# Mutants of a minibinder against a Martelella DUF4189 protein

The target was the DUF4189 domain-containing protein from Martelella.

Target sequence: MMKATLAALMMVLSASVASAADDWNALAIDDDTMTVGMAVDQPSKEAAEALAKSECLKEGAKGCGTVVSREGGCLALSRNASGSSLGYGMEDTIQETVAEALKQCADGGKYEGCTVHSNMCASN

Starting binder sequence: SVYSFTIEMRQKGNSMELDFYLKDKDGKEYKLTAESKDGKDFKVEDPDGNKFTFEDLLKVINFVMNYV

Co-folded model of the target and the binder:
């Protein structure tokens, strides 16, 4: 009752390395100031979230306690002109991601002038 | 293909107006507009004045992102 289980584990680890090494994206948001830090193409959930929070804090925010992340897909942010609203999207496609960010920012028309600039999608 | 973009949306209730500012990889810029009275019937106009109709916002964004 041999060492066969150890060999099988090694083969599983080899297979997983080939497919999606650096594709975690994250946002960190300071709800009081609506400051956002972003991370893309990170090797893990933890790395993405830590970088996003670090970027948010570098902008002078103190909390940055709202943290979201996902493997793959795209990120988008939307803000209105006055800065009173923030929306974000984290979906499989840039089209869905942008639509969600705009929808969240506008909040049924409560906020005017919601804008999205450029996409950030995982490279893989 | 679209290299970069800016999208501005103005919504009041179900009524929506959108401006799309696109740039291709060569730096050429395009403006498209969309409007809907009810969020379910969008009229899109491209830079040449051609008009298109779509049934929802996601289809509008799909069209615009593949415009170039």
């Amino acid at each position: 009752m041999m060492k066969a289980t150890l060999a099988a584990l090694m083969m599983v680890l080899s297979a997983s390395v080939a497919s999606a090494a650096d594709d975690w994206n994250a946002l960190a948001i300071d709800d009081d100031t609506m400051t956002v830090g972003m991370a893309v193409d990170q090797p893990s959930k933890e790395a993405a979230e830590a970088l996003a929070k670090s970027e948010c804090l570098k902008e002078g925010a103190k909390g940055c306690g709202t943290v979201v992340s996902r493997e793959g897909g795209c990120l988008a942010l939307s803000r209105n002109a006055s800065g009173s609203s923030l929306g974000y999207g984290m979906e499989d496609t840039i089209q869905e991601t942008v639509a969600e960010a705009l929808k969240q920012c506008a909040d049924g028309g409560k906020y005017e002038g919601c804008t999205v600039h450029s996409n950030m999608c995982a490279s893989n | 293909s679209v290299y970069s973009f800016t999208i501005e949306m103005r919504q009041k209730g179900n009524s929506m107006e959108l401006d799309f500012y696109l740039k291709d990889k060569d730096g050429k810029e395009y403006k498209l507009t969309a409007e809907s009275k009810d969020g379910k019937d969008f009229k899109v106009e491209d830079p040449d004045g051609n008009k298109f109709t779509f049934e929802d916002l996601l289809k509008v964004i799909n069209f615009v992102m593949n415009y170039v």

All structures and binding outcomes below were computed, and none was tested by experiment.

## Mutant 1

The I7->M + E8->I + Q11->R variant was predicted to be a much worse binder than the starting design, which remained the current lead. In the binder's first strand, I7 had formed a backbone hydrogen bond with target V116, E8 had grazed target C114 and T115, and Q11 had rested against target A106, G108 and G109. The mutant could not be placed reliably, leaving the cause unknown.

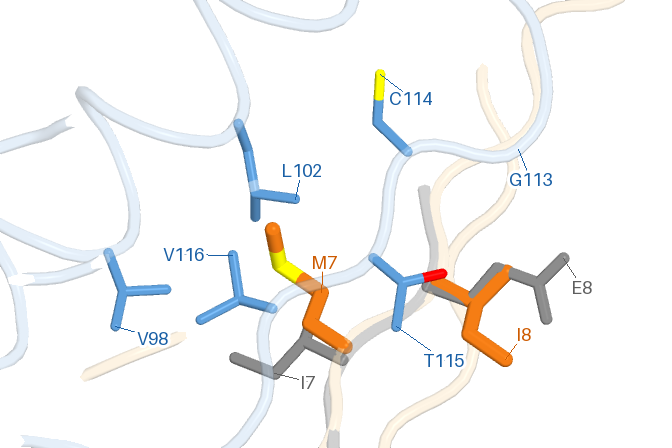
I7->M + E8->I, overlaid on the earlier pose near target L102, T115 and V116, with old side chains gray, new ones orange and target residues blue, as in all close-ups. Each close-up shows one of several predicted models, with close polar atoms joined by dashes; only those that persist from model to model count as bonds in the text.

## Mutant 2

According to the prediction, T6->I + M9->D + K12->R made the binder far worse at holding the target, and no dependable pose emerged. Binder T6 had hydrogen-bonded to target H117, M9 had lain against target L102, and K12 had only brushed target G109. Isoleucine lacks threonine's hydroxyl, and aspartate would put a charge beside a leucine, so either could have been costly.

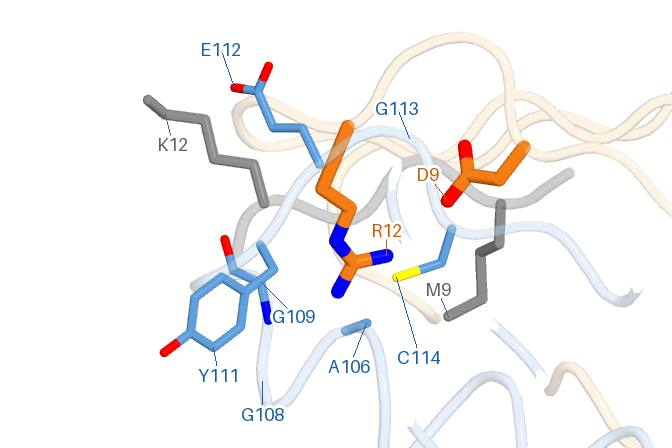
M9->D + K12->R, shown with target A106, G109 and C114.

## Mutant 3

F5->Y + I7->L + E8->A + I61->V greatly weakened predicted binding and left the pose uncertain. Binder F5 had nestled among target I94, V98 and V116 to N119, while I61, in the binder's helix, had met target Q95, V98 and A99. An added hydroxyl may have suited the partly hydrophobic F5 site poorly, although the other mutations could also have been responsible.

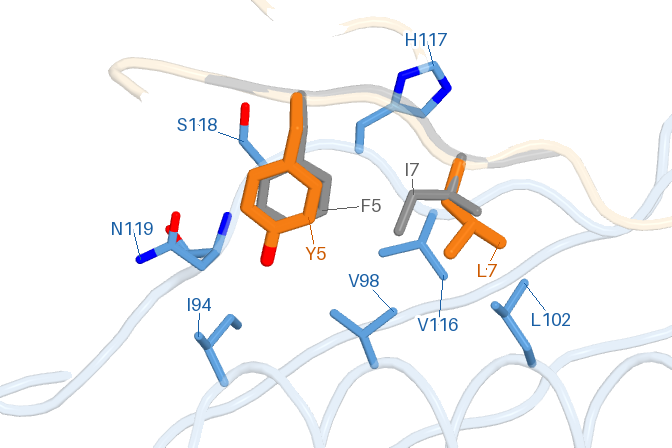
F5->Y + I7->L, overlaid on the earlier pose beside target V98, L102 and V116.

## Mutant 4

The T6->E + E8->T + R10->H variant showed greatly improved predicted binding and became the current lead. Binder E6 preserved the hydrogen bond to target H117 and also reached T115. Where E8 and R10 had made only glancing contact, T8 lay against target G113 and hydrogen-bonded to T115, and H10 hydrogen-bonded to target E112. These alternating positions share one face of the strand, which apparently now matched its polar neighbors better. In the binder's helix, N62 gained a hydrogen bond to target Q95, while M65 drew away from it.

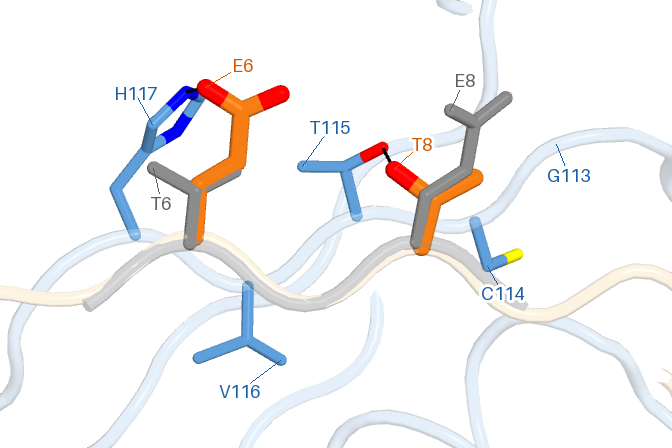
T6->E + E8->T, shown with target G113, T115 and H117.

## Mutant 5

The N50->K + L57->M + M65->F variant was modelled as a better binder than the current lead and replaced it. In the binder's helix, M57 settled against target A99 and K103, and F65 against target I94 and Q95, where both predecessors had made only marginal contact. The longer methionine and broad ring plausibly filled gaps along the target helix, outweighing the loss of the binder I61 contact with target V98 and the N62 hydrogen bond. Position 50 made no lasting contact before or after.

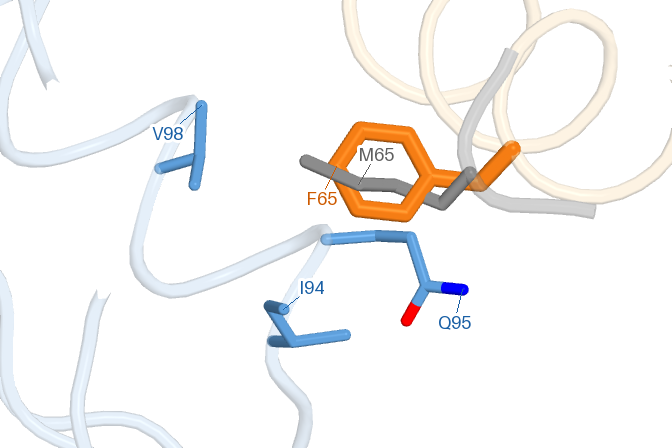
M65->F, shown with target I94, Q95 and V98.

## Mutant 6

In the prediction, I7->T + K25->E + I61->L made the binder far worse at holding the target, with no trustworthy pose. Binder I7 had lain against target L102 and V116, and I61 against target Q95 and A99, whereas K25 sat in a loop without steady contact. Threonine's hydroxyl may have been unwelcome beside the hydrophobic neighbors of position 7.

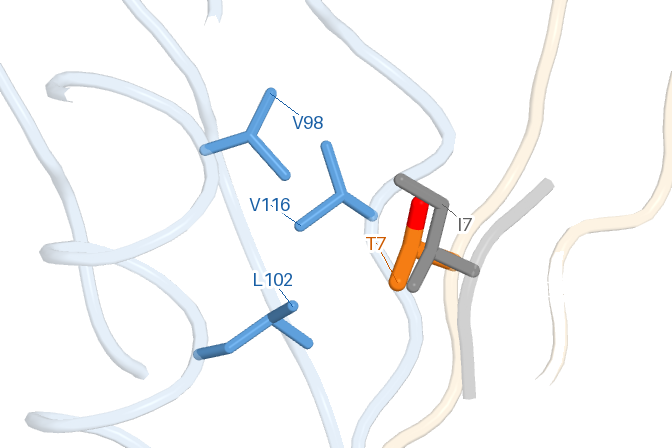
I7->T, shown with target V98, L102 and V116.

## Mutant 7

F5->L + E45->T + I61->L weakened predicted binding. Binder L5 only skimmed target V116 and N119, giving up the broad contact of F5, probably because leucine could not fill the ring's space. L61 added contact with target V98, but binder I7 lost target L102, and N62 and F65 lost target Q95. Position 45 stayed outside the interface.

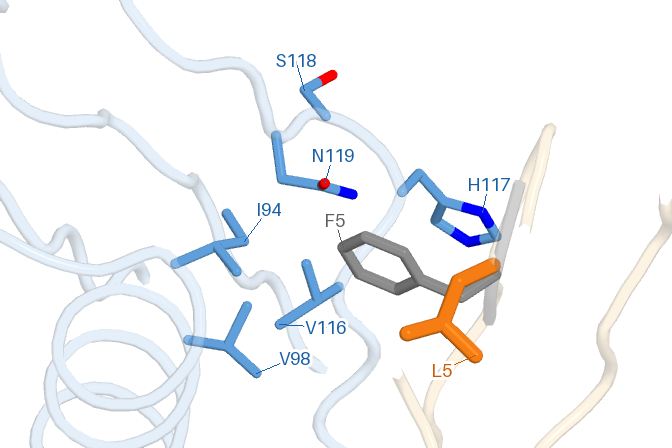
F5->L, shown with target I94, V98, V116 and N119.

## Mutant 8

The S4->N + M9->L + D19->E + M57->F variant showed sharply reduced predicted binding and could not be positioned with confidence. Binder M9 had contacted target L102 and A106, and M57 target A99 and K103. S4 had grazed target S118, and D19 had no stable contact. A rigid ring at position 57 might have crowded the target helix, but this was not tested alone.

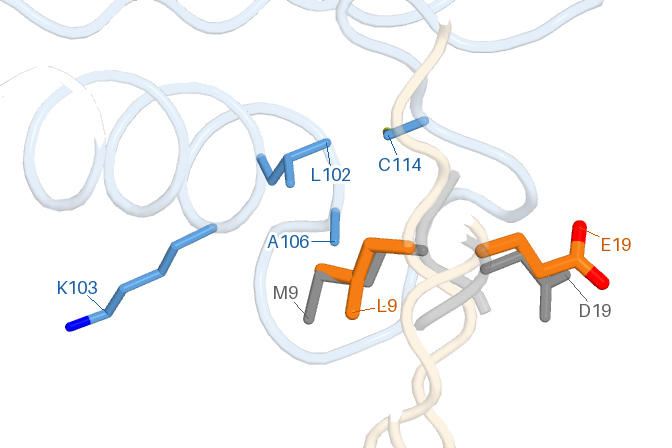
M9->L + D19->E, shown with target L102, A106 and C114.

## Mutant 9

The E6->K + Q11->F + I61->M variant was predicted to be about as good a binder as the current lead, which was retained. Binder K6 still lay against target T115 and H117 but lost the hydrogen bond. F11 exchanged target G108 for A106 and made a backbone hydrogen bond to target E112, while M61 added target V98. Gains and losses may have cancelled, and a negative charge at position 6 appeared dispensable.

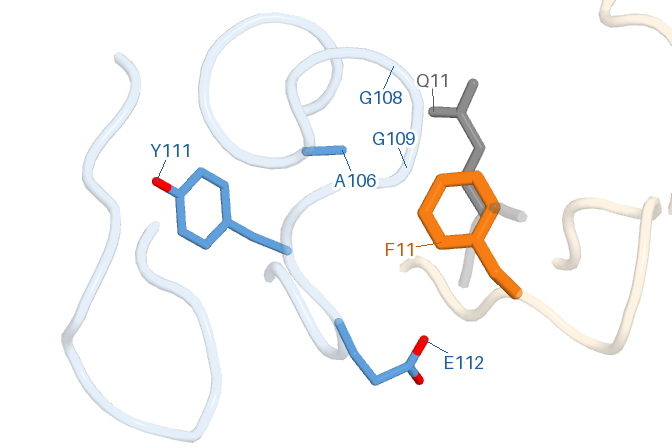
Q11->F, shown with target A106, G109 and E112.

## Mutant 10

As modelled, F5->K + I7->F + M9->I made the binder far worse at holding the target, and its placement was unresolved. All the replaced residues had hydrogen-bonded to the target's backbone while contacting hydrophobic side chains, including target V98, L102 and V116. Adding charge, bulk and branching along this face probably disrupted the fit.

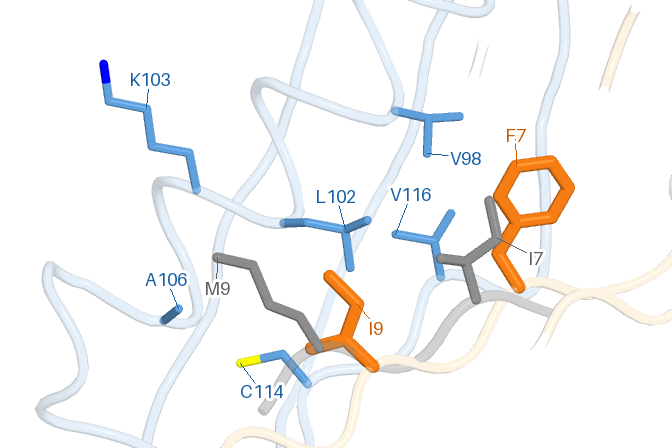
M9->I + I7->F, shown with target V98, L102 and V116.

## Mutant 11

F5->K + H10->N + N62->Y greatly weakened predicted binding. Binder K5 kept only a faint contact with target V116, suggesting that a charged chain was a poor substitute for the ring. N10 touched target E112 without hydrogen-bonding, and Y62 scarcely reached target Q95. Binder F65 shifted from target Q95 to V98, E6 lost contact with target H117, and M9 lost its backbone bond to target G113.

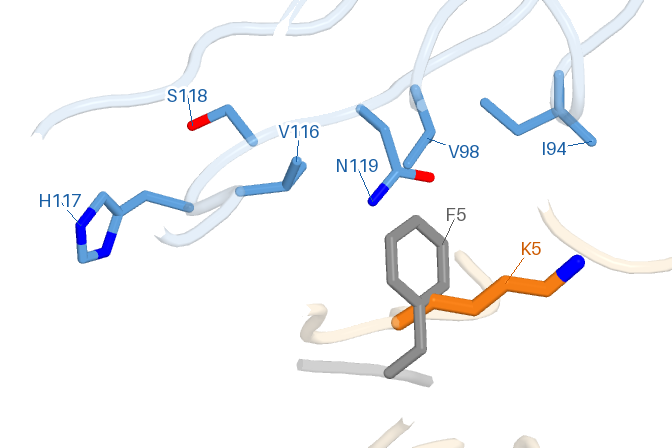
F5->K, shown with target I94, V98 and V116.

## Mutant 12

The F5->Y + L18->H + F65->D variant showed much reduced predicted binding and gave no reliable complex. Binder L18, in the second strand, had lightly touched target L102, and F65 had covered target I94 and Q95. Every mutation added polarity near hydrophobic target residues, a likely penalty, although tyrosine at position 5 was again not isolated.

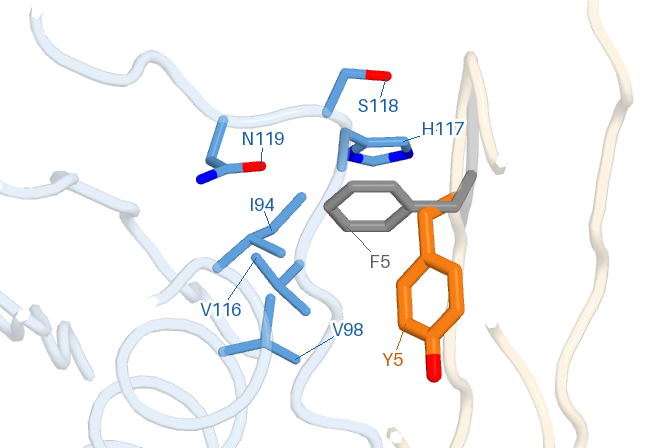
F5->Y, overlaid on the earlier pose beside target I94, V98 and V116.

## Mutant 13

The I7->V + T8->I + Q11->H variant was computed to bind about as well as the current lead and was not carried forward. Binder V7 kept the backbone bond to target V116 and lay against V98 and L102, consistent with a small aliphatic residue sufficing. I8 touched target T115 but lost the hydrogen bond. H11 gave up target G108 and gained a backbone bond to E112, perhaps compensating.

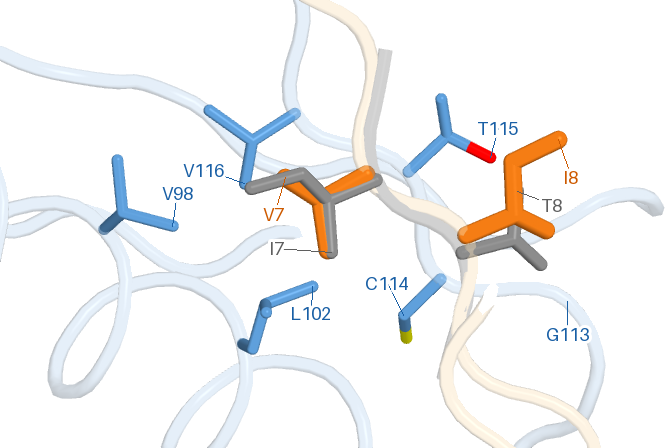
I7->V + T8->I, shown with target V98, L102 and T115.

## Mutant 14

According to the prediction, L18->I + M57->V + N62->L + F65->L made the binder far worse at holding the target. Binder I18, V57 and L65 had no steady contact, the latter two probably being too small to reach the target helix. Binder F5 also lost target I94, I7 lost target L102, and H10 lost its hydrogen bond. New contacts from binder L62 to target I94 and from F54 to target A99 did not compensate.

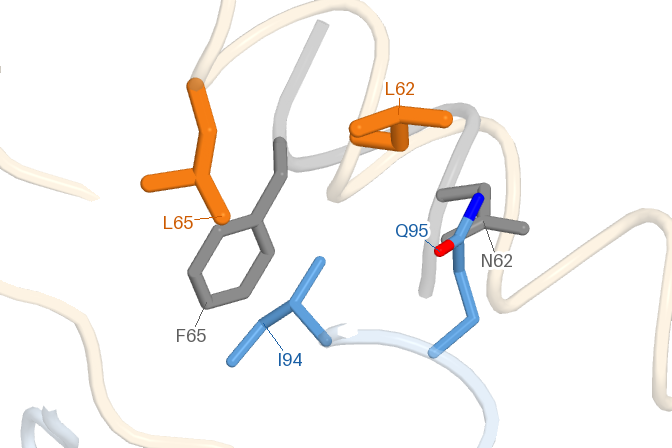
N62->L + F65->L beside target I94 and Q95, with the old binder overlaid on the new pose.

## Mutant 15

E6->T + T8->E + H10->R greatly weakened predicted binding. This reversal of mutant 4 kept the hydrogen bond from binder position 6 to target H117, but E8 touched target T115 without bonding, and R10 made no lasting contact. Together, the two mutants supported the value of E6, T8 and H10 as a set.

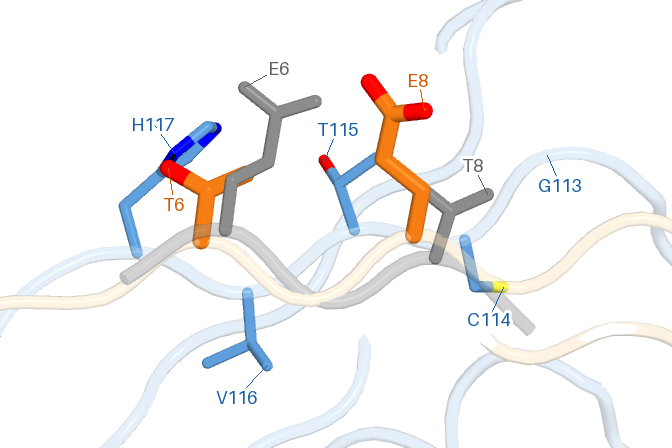
E6->T + T8->E, shown with target G113, T115 and H117.

## Mutant 16

The S4->N + M9->L + L32->F + I61->L variant showed improved predicted binding and became the current lead. Binder N4 hydrogen-bonded to target S118, which serine had only grazed, and L61 added target V98, both plausible gains. L9 lost target A106 but kept L102 and the backbone bonds to G113 and C114. Binder I7 lost target L102, and F32 made no steady contact. Because mutant 8 shared S4->N + M9->L, its outcome probably involved D19->E or M57->F, or the absence of the other mutations made here.

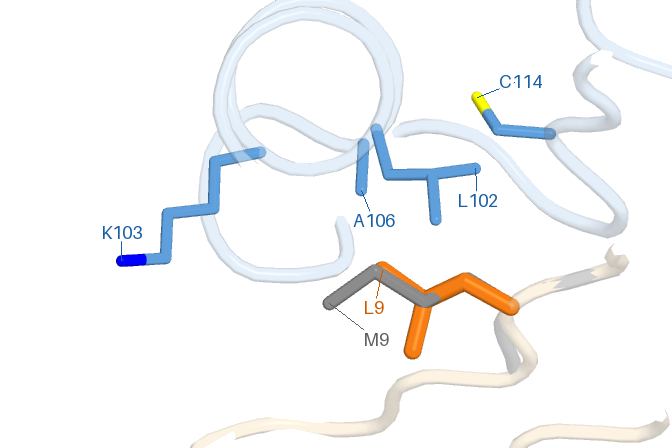
M9->L, shown with target L102, A106 and C114.

## Mutant 17

The S1->G + E6->T + I7->V + H10->K variant was predicted to be a much worse binder than the current lead, and no credible pose was found. Binder S1 had made no steady contact, and V7 had been tolerated in mutant 13. Suspicion therefore fell on replacing E6, which had spanned target T115 and H117, and H10, which had hydrogen-bonded to target E112.

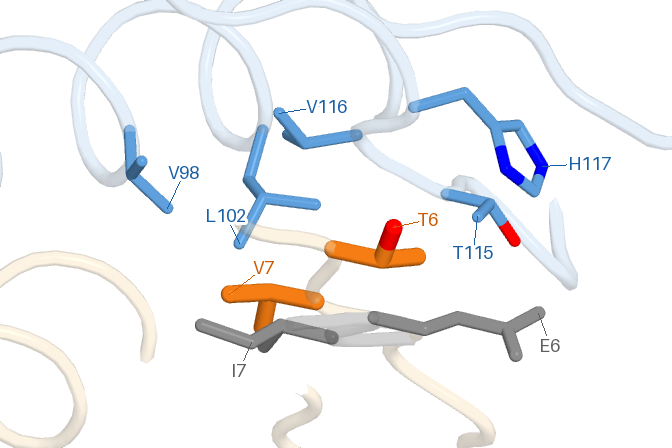
I7->V + E6->T, shown with target T115, V116 and H117.

## Final design and target preferences

Mutant 16 was the best design overall. It carried the mutations of mutants 4, 5 and 16, had a confidently modelled interface, and was predicted to bind far better than the starting design.

Final binder sequence: SVYNFEITLHQKGNSMELDFYLKDKDGKEYKFTAESKDGKDFKVEDPDGKKFTFEDMLKVLNFVFNYV

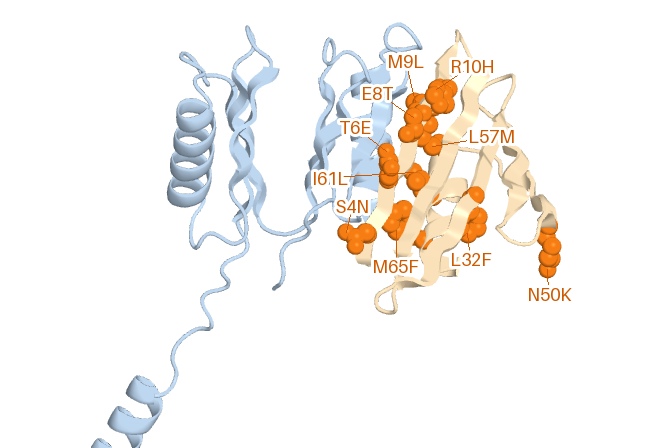
The final complex, with the target pale blue, the binder pale orange and side chains differing from the start as orange spheres.

The predictions favored a binder strand paired with the target backbone at G113, C114, V116 and S118. One face called for hydrophobic residues: phenylalanine at position 5, whose every replacement accompanied weaker predicted binding, isoleucine or valine at 7, and leucine or methionine at 9. The other face favored N4, E6, T8 and H10, hydrogen-bonding to target S118, H117, T115 and E112, respectively. Positions 6, 8 and 11 tolerated some variation, whereas H10 was replaced only in mutants that fared much worse.

Against the target helix from I94 to K103, the predictions favored hydrophobic binder side chains with enough reach, namely M57, L58, L61 and F65, alongside polar N62. They disfavored charge or added polarity at binder positions 5, 7, 9 and 65, and smaller residues at 5, 57 and 65. Since mutations were always combined, these preferences for individual positions remained inferences.